The target is CD209 antigen-like protein C from the prawn Macrobrachium nipponense, possibly a single domain of the full protein. The site spans a short helix, the end of a strand and several loops, and it mixes hydrophobic, polar and charged side chains.

Target sequence: MAADHLVCEKGWFKLRSSCYFISKDTSTWEESRQKCIALNSDLVKITHDDEYNFLGNLAKGHHTYIGLSDLQEEGTYRWVADDTIHQIVESWWRKGEPNNHSSGEHCAHYRSPNDGLNDIACDSKFRYICEKPAHLAWNLASVPGEKTPTEK

The starting binder is a 78-residue minibinder that meets this surface with two helices.

Starting sequence: MAAIIAALRILQAMMAILEKEVEKLNAEDAKRKKKGKKDKKKEKKNEKKREMYHYMIRQVMKIYRPLADLLEALEEAQ

Backbone model:
Amino acid sequence: MAADHLVCEKGWFKLRSSCYFISKDTSTWEESRQKCIALNSDLVKITHDDEYNFLGNLAKGHHTYIGLSDLQEEGTYRWVADDTIHQIVESWWRKGEPNNHSSGEHCAHYRSPNDGLNDIACDSKFRYICEKPAHLAWNLASVPGEKTPTEK
Amino acid sequence: MAAIIAALRILQAMMAILEKEVEKLNAEDAKRKKKGKKDKKKEKKNEKKREMYHYMIRQVMKIYRPLADLLEALEEAQ
């Protein structure tokens, strides 16, 4: 099946056509973005409920940045990966978030207790999730450590 | 479906070439640092080039992603 031909490199988690990396180190939001860019990726964009749930499980127990901020225009949240405006999905956000009461830079993250997304000052140091598209397996030895036919 | 796979292969090859150029720049800077040679002009030039290549990779990803999504959706419909 062609879906089986889209793969992620070792150390990345796959969901459908995307690959995700969750850091063990902590960084500010901007530093986190630069670290994702250095991995030929960007900070994660969430587009579906199942992606939201999947990433929440990866973030489990740790404050974790995603690619959403209002740095370009206060009060307008944009996904940094493609510069699209985030349409609020209430079920993704912690109760009462995001709010427009805070001043300054706001960046979105999964909270440690995993009770939804929260907006916070972008200079907090958290783990981060990078995302890039899965690639075709025909790109030489790109299949992550799956069992070979010769091993049982 | 064959046309989508062919397009993905081309876009994937483009990203691989750009990623290799970034790797070359990283290796150049690491080699100078290891030998204790300092060249601030070269480091700044290489950083500017890395930014350019990473930007290009991200633009190609924007084209690649919806095609990869489409491929997966079409195969699940079968």

All structures and binding outcomes here are computed predictions, untested by experiment. Each design is compared with the current lead, initially the starting binder. Residues belong to the binder unless identified as the target's.

## Design 1: R9K, V60I, M61R, K62R

R9 lies against target L136 and W138, M61 rests on target P133, K62 grazes target A81 and D82, and V60 has no lasting contact. Our model estimates that the four mutations diminish binding, so they are dropped.

K9 and R61 gain backbone hydrogen bonds to target L140 and N40, respectively, but H54 loses its bond to the backbone of target I37. That loss, or placing a charge against a proline ring, may outweigh the gains.

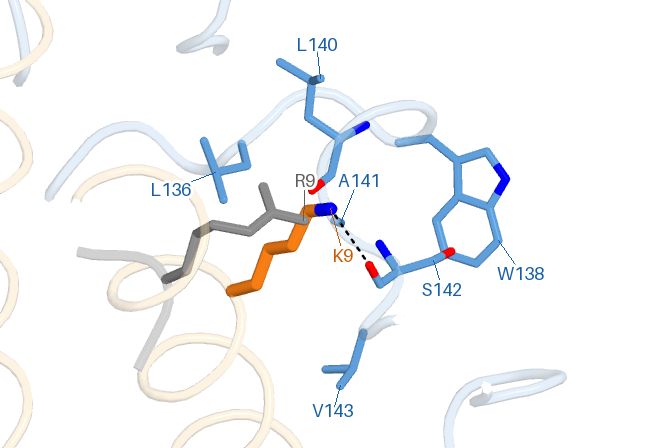
R9K near target L136, W138 and L140, with the old side chain gray, the new one orange and target residues blue. The close-ups each come from a single predicted structure, whose polar contacts are dashed; only those that persist from model to model count as bonds in the text.

## Design 2: I5V, E19S, R58M, D69E

I5 brushes target L136, E19 contacts target N40, and D69 hydrogen-bonds to target S17. R58 lies on target I37, near the like-charged target R33. The prediction suggests much poorer binding, and the current lead stays.

The binder shifts. S19 hydrogen-bonds to target N40, but M58 makes only glancing contacts, and the bonds from positions 54 and 69 disappear. Any relief of charge repulsion apparently fails to compensate.

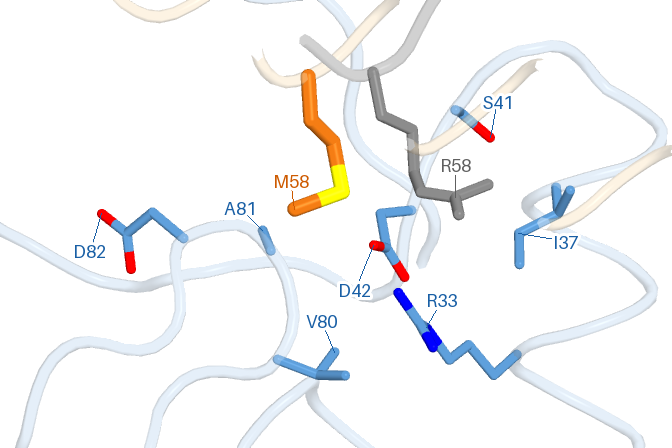
R58M beside target R33, I37, D42 and A81.

## Design 3: Q12E, R58Q, M61L, E72A

Consider mutations at Q12, which touches target H135 and bonds to the backbone of target L136, and at R58, M61 and E72, which contact target I37, P133 and R16, respectively. Predicted affinity is neither clearly raised nor lowered, so none is kept.

E12 retains the backbone bond, L61 still covers target P133, and Q58 bonds to the backbone of target S41. Similar contacts probably explain the tolerance.

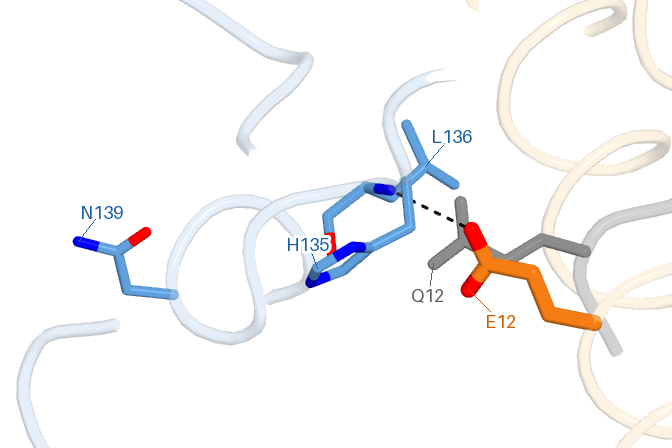
Q12E near target H135 and L136.

## Design 4: L71F, E75D

In the second helix, L71 has no stable partner and E75 only skims target A3. This pair is probably neutral for predicted binding and is set aside.

F71 reaches target L6 and L136, while D75 makes no lasting contact. Extra hydrophobic contact does not necessarily bring a gain.

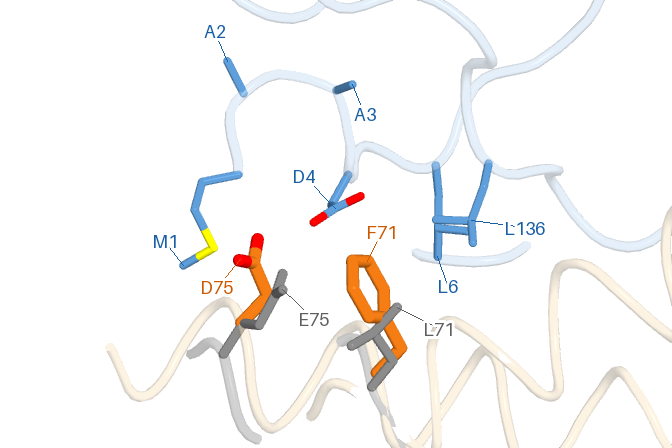
L71F and E75D near target A3, L6 and L136.

## Design 5: I5N, H54F, M61F, D69N

These mutations replace the hydrogen bonds from H54 to target I37 and from D69 to target S17 with different chemistry, and alter the contacts of I5 with target L136 and M61 with target P133. In the model, the binder greatly underperforms the current lead and is discarded.

No reliable bound arrangement emerges, so contacts cannot explain the result. One possible factor is that phenylalanine lacks histidine's hydrogen-bonding nitrogens.

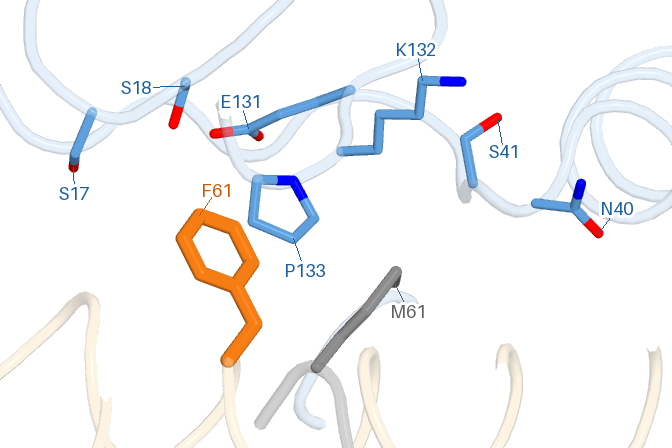
M61F shown with target N40, K132 and P133.

## Design 6: E19T, H54R

E19 rests against target N40, and H54 both touches target I37 and bonds to its backbone. Our model estimates that the pair sharply diminishes binding, leaving the current lead in place.

T19 scarcely reaches target N40. R54 still touches target I37 but forms no hydrogen bond. Arginine has donors, yet its length may misplace them; the shorter side chain at 19 could also contribute.

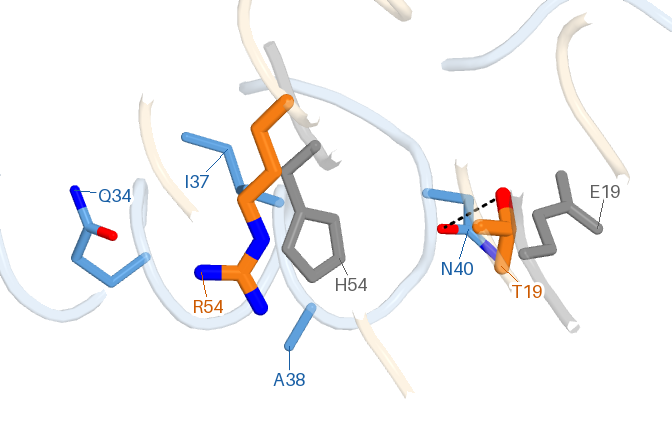
H54R and E19T near target I37 and N40.

## Design 7: Y64I, E72V

Y64 lies on target P133 and bonds to the backbone of target A134, while E72 contacts target R16. The calculation suggests better binding, and this design becomes the current lead.

I64 keeps the proline contact without the hydrogen bond, and V72 lightly touches target A3, L6 and S17. Elsewhere, I5, I57 and M61 gain contacts with target A2, N40 and K132, respectively. Smaller side chains may let the helices settle closer, though neither mutation can be credited alone.

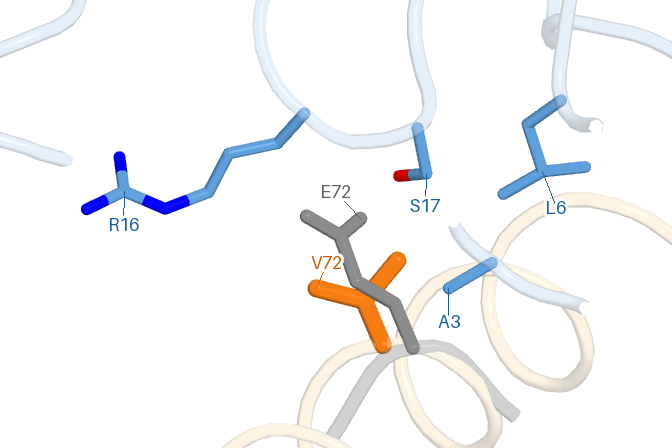
E72V among target A3, L6, R16 and S17.

## Design 8: H54V, L71W

Consider replacing H54, still bonded to the backbone of target I37, together with L71, now against target A2. Predicted affinity falls steeply, and both mutations are rejected.

V54 touches target I37 but cannot hydrogen-bond through its side chain. W71 spreads over target A2, H5, L6 and L136, while I5, L8 and I57 lose contacts. The missing bond or the bulky indole may unsettle the fit.

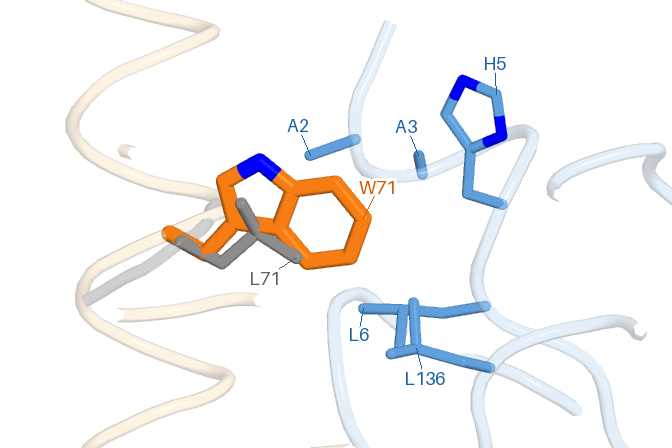
L71W among target A2, H5, L6 and L136.

## Design 9: D39N, V72A

D39 sits in a loop with no steady target contact, and V72 grazes target A3, L6 and S17. The predicted effect is probably neutral, so the current lead stands.

A72 rests on target S17. R65 regains a hydrogen bond to target S18, while E75 loses its bonds to the backbone of target A2 and A3. These changes may offset each other.

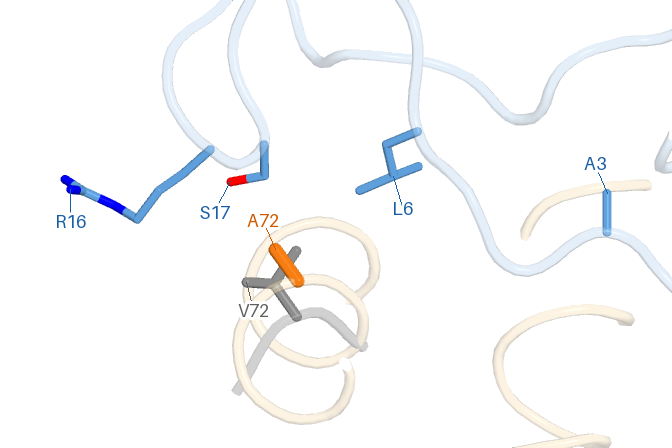
V72A near target L6, R16 and S17.

## Design 10: I5K, E75D

I5 touches target A2, while E75 lies along target M1 to A3 and bonds to the backbone of target A2 and A3. The modelled binder performs like the current lead and does not replace it.

K5 contacts target A2 and L136, plausibly through its hydrocarbon stem. D75 stays against target M1 and A3 without the hydrogen bonds, suggesting that they are dispensable here.

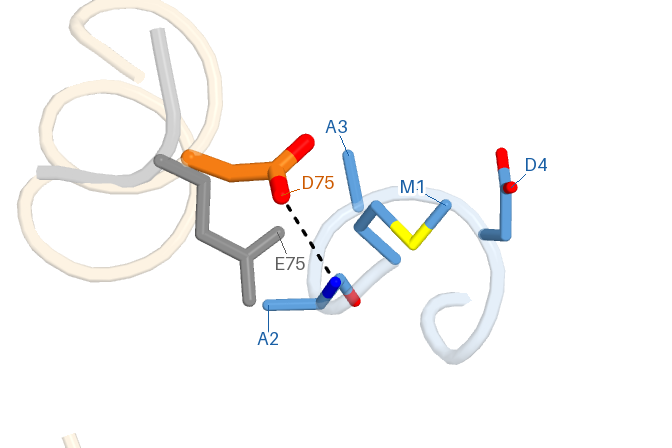
E75D beside target M1, A2 and A3.

## Design 11: A68P, E75L

A68 just reaches target L6 and S17, and E75 holds the target's N-terminus. Our model estimates that these mutations greatly diminish binding; neither is kept.

P68 contacts target L6 and S17 more fully, but L75 only brushes target M1 and A2, and I5 leaves target A2. Proline lacks the backbone NH that a helix needs and may distort this one, while leucine's side chain offers no polar group.

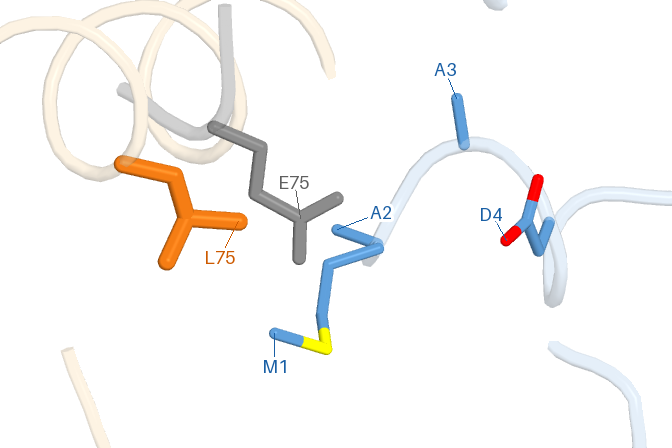
E75L near target M1, A2 and A3.

## Design 12: R9K, Q12N, E23A, K62R

In the current lead, R9 touches target L140, Q12 engages target H135 and the L136 backbone, K62 touches target D82, and E23 has no stable partner. The prediction suggests better binding, and all four mutations are carried forward.

K9 lies on target W138, and N12 preserves glutamine's contacts. R62 adds a hydrogen bond to the backbone of target A81, while R65 gains one to the backbone of target K45 and a salt bridge with target E51. This polar network plausibly helps. R9K and K62R also appeared in design 1, so their companions or background evidently matter.

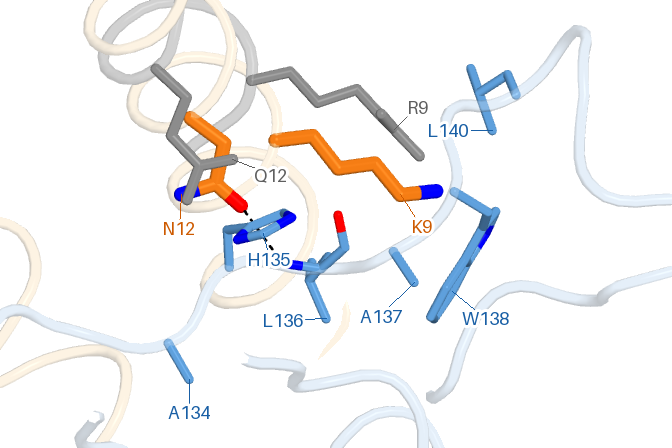
R9K and Q12N near target H135, L136 and W138.

## Design 13: L71I, E75D

Consider two conservative mutations at L71, which rests on target A2 and A3, and E75, which bonds to their backbone. Predicted affinity is essentially unchanged, and the current lead remains.

I71 and D75 reproduce those contacts, probably because their chemistry is similar. R65 loses its salt bridge with target E51 at no evident cost.

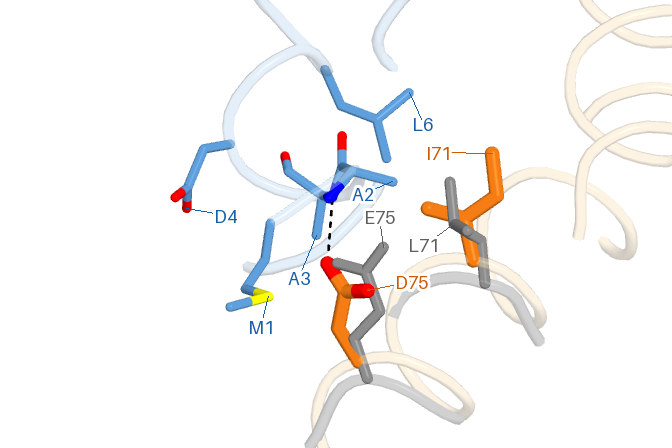
E75D and L71I beside target M1, A2 and A3.

## Design 14: A2K, L8I, L71K, E75N

Binder A2 has no lasting contact, L8 skims target L136, and L71 and E75 engage the target's N-terminus. This is probably a much weaker binder, according to the model, and it is dropped.

None of the new residues holds a steady contact. The binder moves, and N12 loses target H135 and L136. Replacing both a hydrophobic group and an acid may release the target's N-terminus.

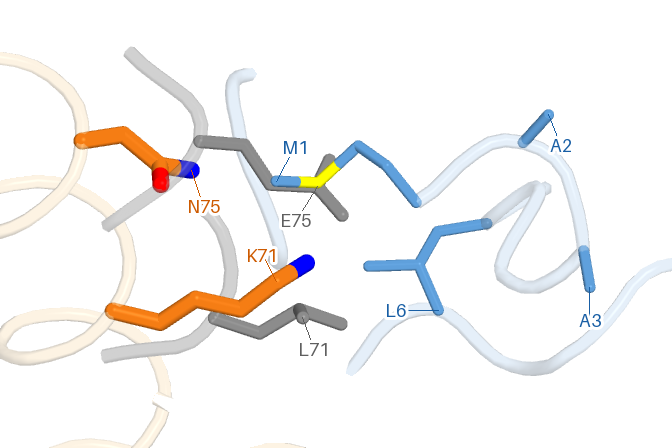
E75N and L71K near target M1, A2, A3 and L6.

## Design 15: A2L, H54K, R58Y, I64W

H54 now hydrogen-bonds to target I37 and N40, R58 lies on target I37, and I64 covers target P133; binder A2 has no stable partner. The binder is predicted to fall far short of the current lead, which stays.

The model finds no dependable placement, leaving the cause uncertain. Losing histidine and introducing two large rings are both plausible factors.

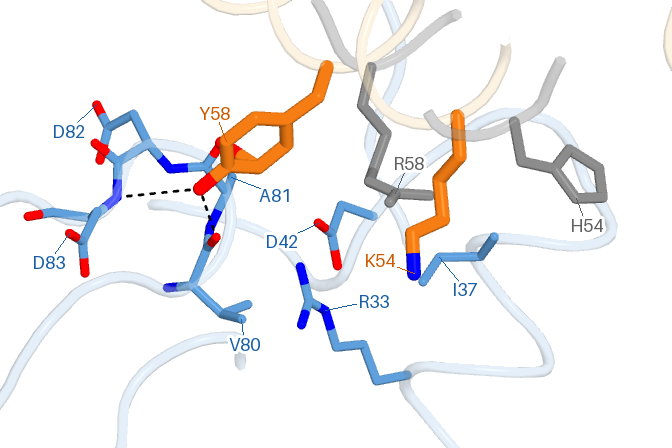
R58Y and H54K shown with target R33, I37 and D82.

## Design 16: M1S, R62Y

Binder M1 makes no steady contact, whereas R62 touches target D82 and bonds to the backbone of target A81. Our model estimates that the pair diminishes binding, so it is not adopted.

Y62 keeps only the contact with target D82, and R65 loses its links to target K45 and E51. Position 62 is the likelier cause, since a positive side chain should suit this acidic loop better.

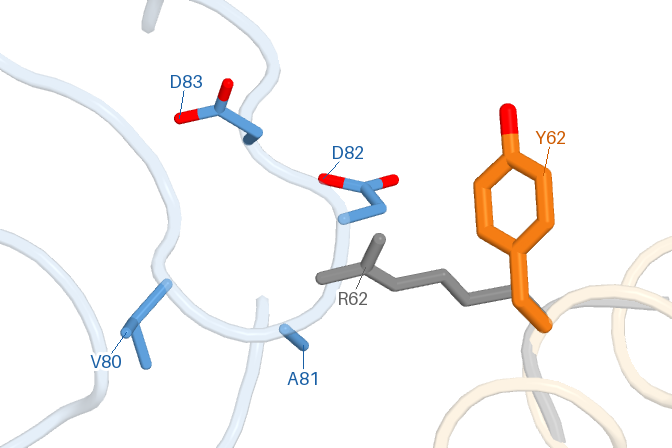
R62Y beside target A81, D82 and D83.

## Design 17: I5V, A68M

I5 rests on target A2, and A68 grazes target S17. The calculation suggests poorer binding, and the mutations are discarded.

M68 reaches target L6 and S17, but V5 makes only faint contacts. N12 loses target H135 and L136, and R65 loses target E51. Methionine may prop the surfaces apart, or valine may be too short.

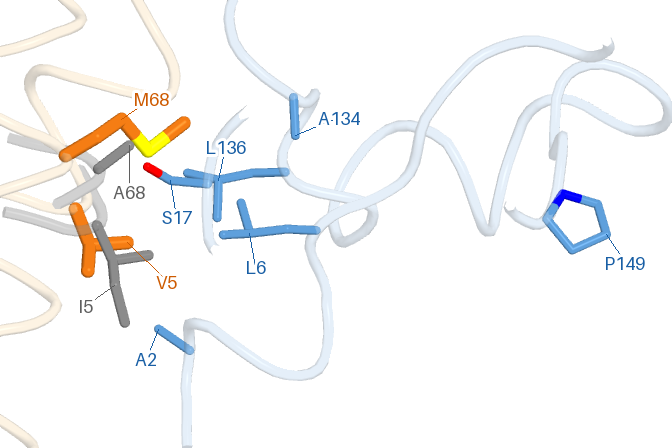
A68M and I5V near target A2, L6, S17 and L136.

## What the target favors

The best design is design 12, carrying R9K, Q12N, E23A, K62R, Y64I and E72V. It is predicted to bind far better than the starting binder, with a confidently modelled interface.

Final sequence: MAAIIAALKILNAMMAILEKEVAKLNAEDAKRKKKGKKDKKKEKKNEKKREMYHYMIRQVMRIIRPLADLLVALEEAQ

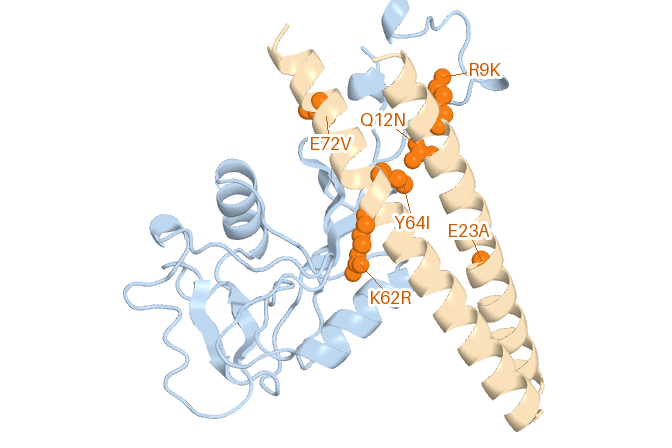
The final complex, with the target pale blue, the binder pale orange and side chains that differ from the start as orange spheres.

Because mutations came in groups, individual preferences are inferences. On the second helix, the predictions favor histidine at 54, hydrogen-bonded to target I37 and N40; every design replacing it fares much worse. They favor aliphatic side chains at 61 and 64 over target P133, arginine at 62 beside target A81 and D82, and R65 facing target E51 and E131. D69 supplies a hydrogen bond to target S17, and a small residue suits 72. The target's N-terminus appears to prefer leucine or isoleucine at 71 and an acid at 75.

On the first helix, the predictions favor a side chain longer than valine at 5, lysine at 9 against target W138, a polar group at 12 bonded to the backbone of target L136, and E19 against target N40.

They argue against proline or methionine at 68, large rings at 61 and 64, tyrosine at 62, tryptophan or lysine at 71, and any added contact that displaces the existing backbone hydrogen bonds around target I37 and L136.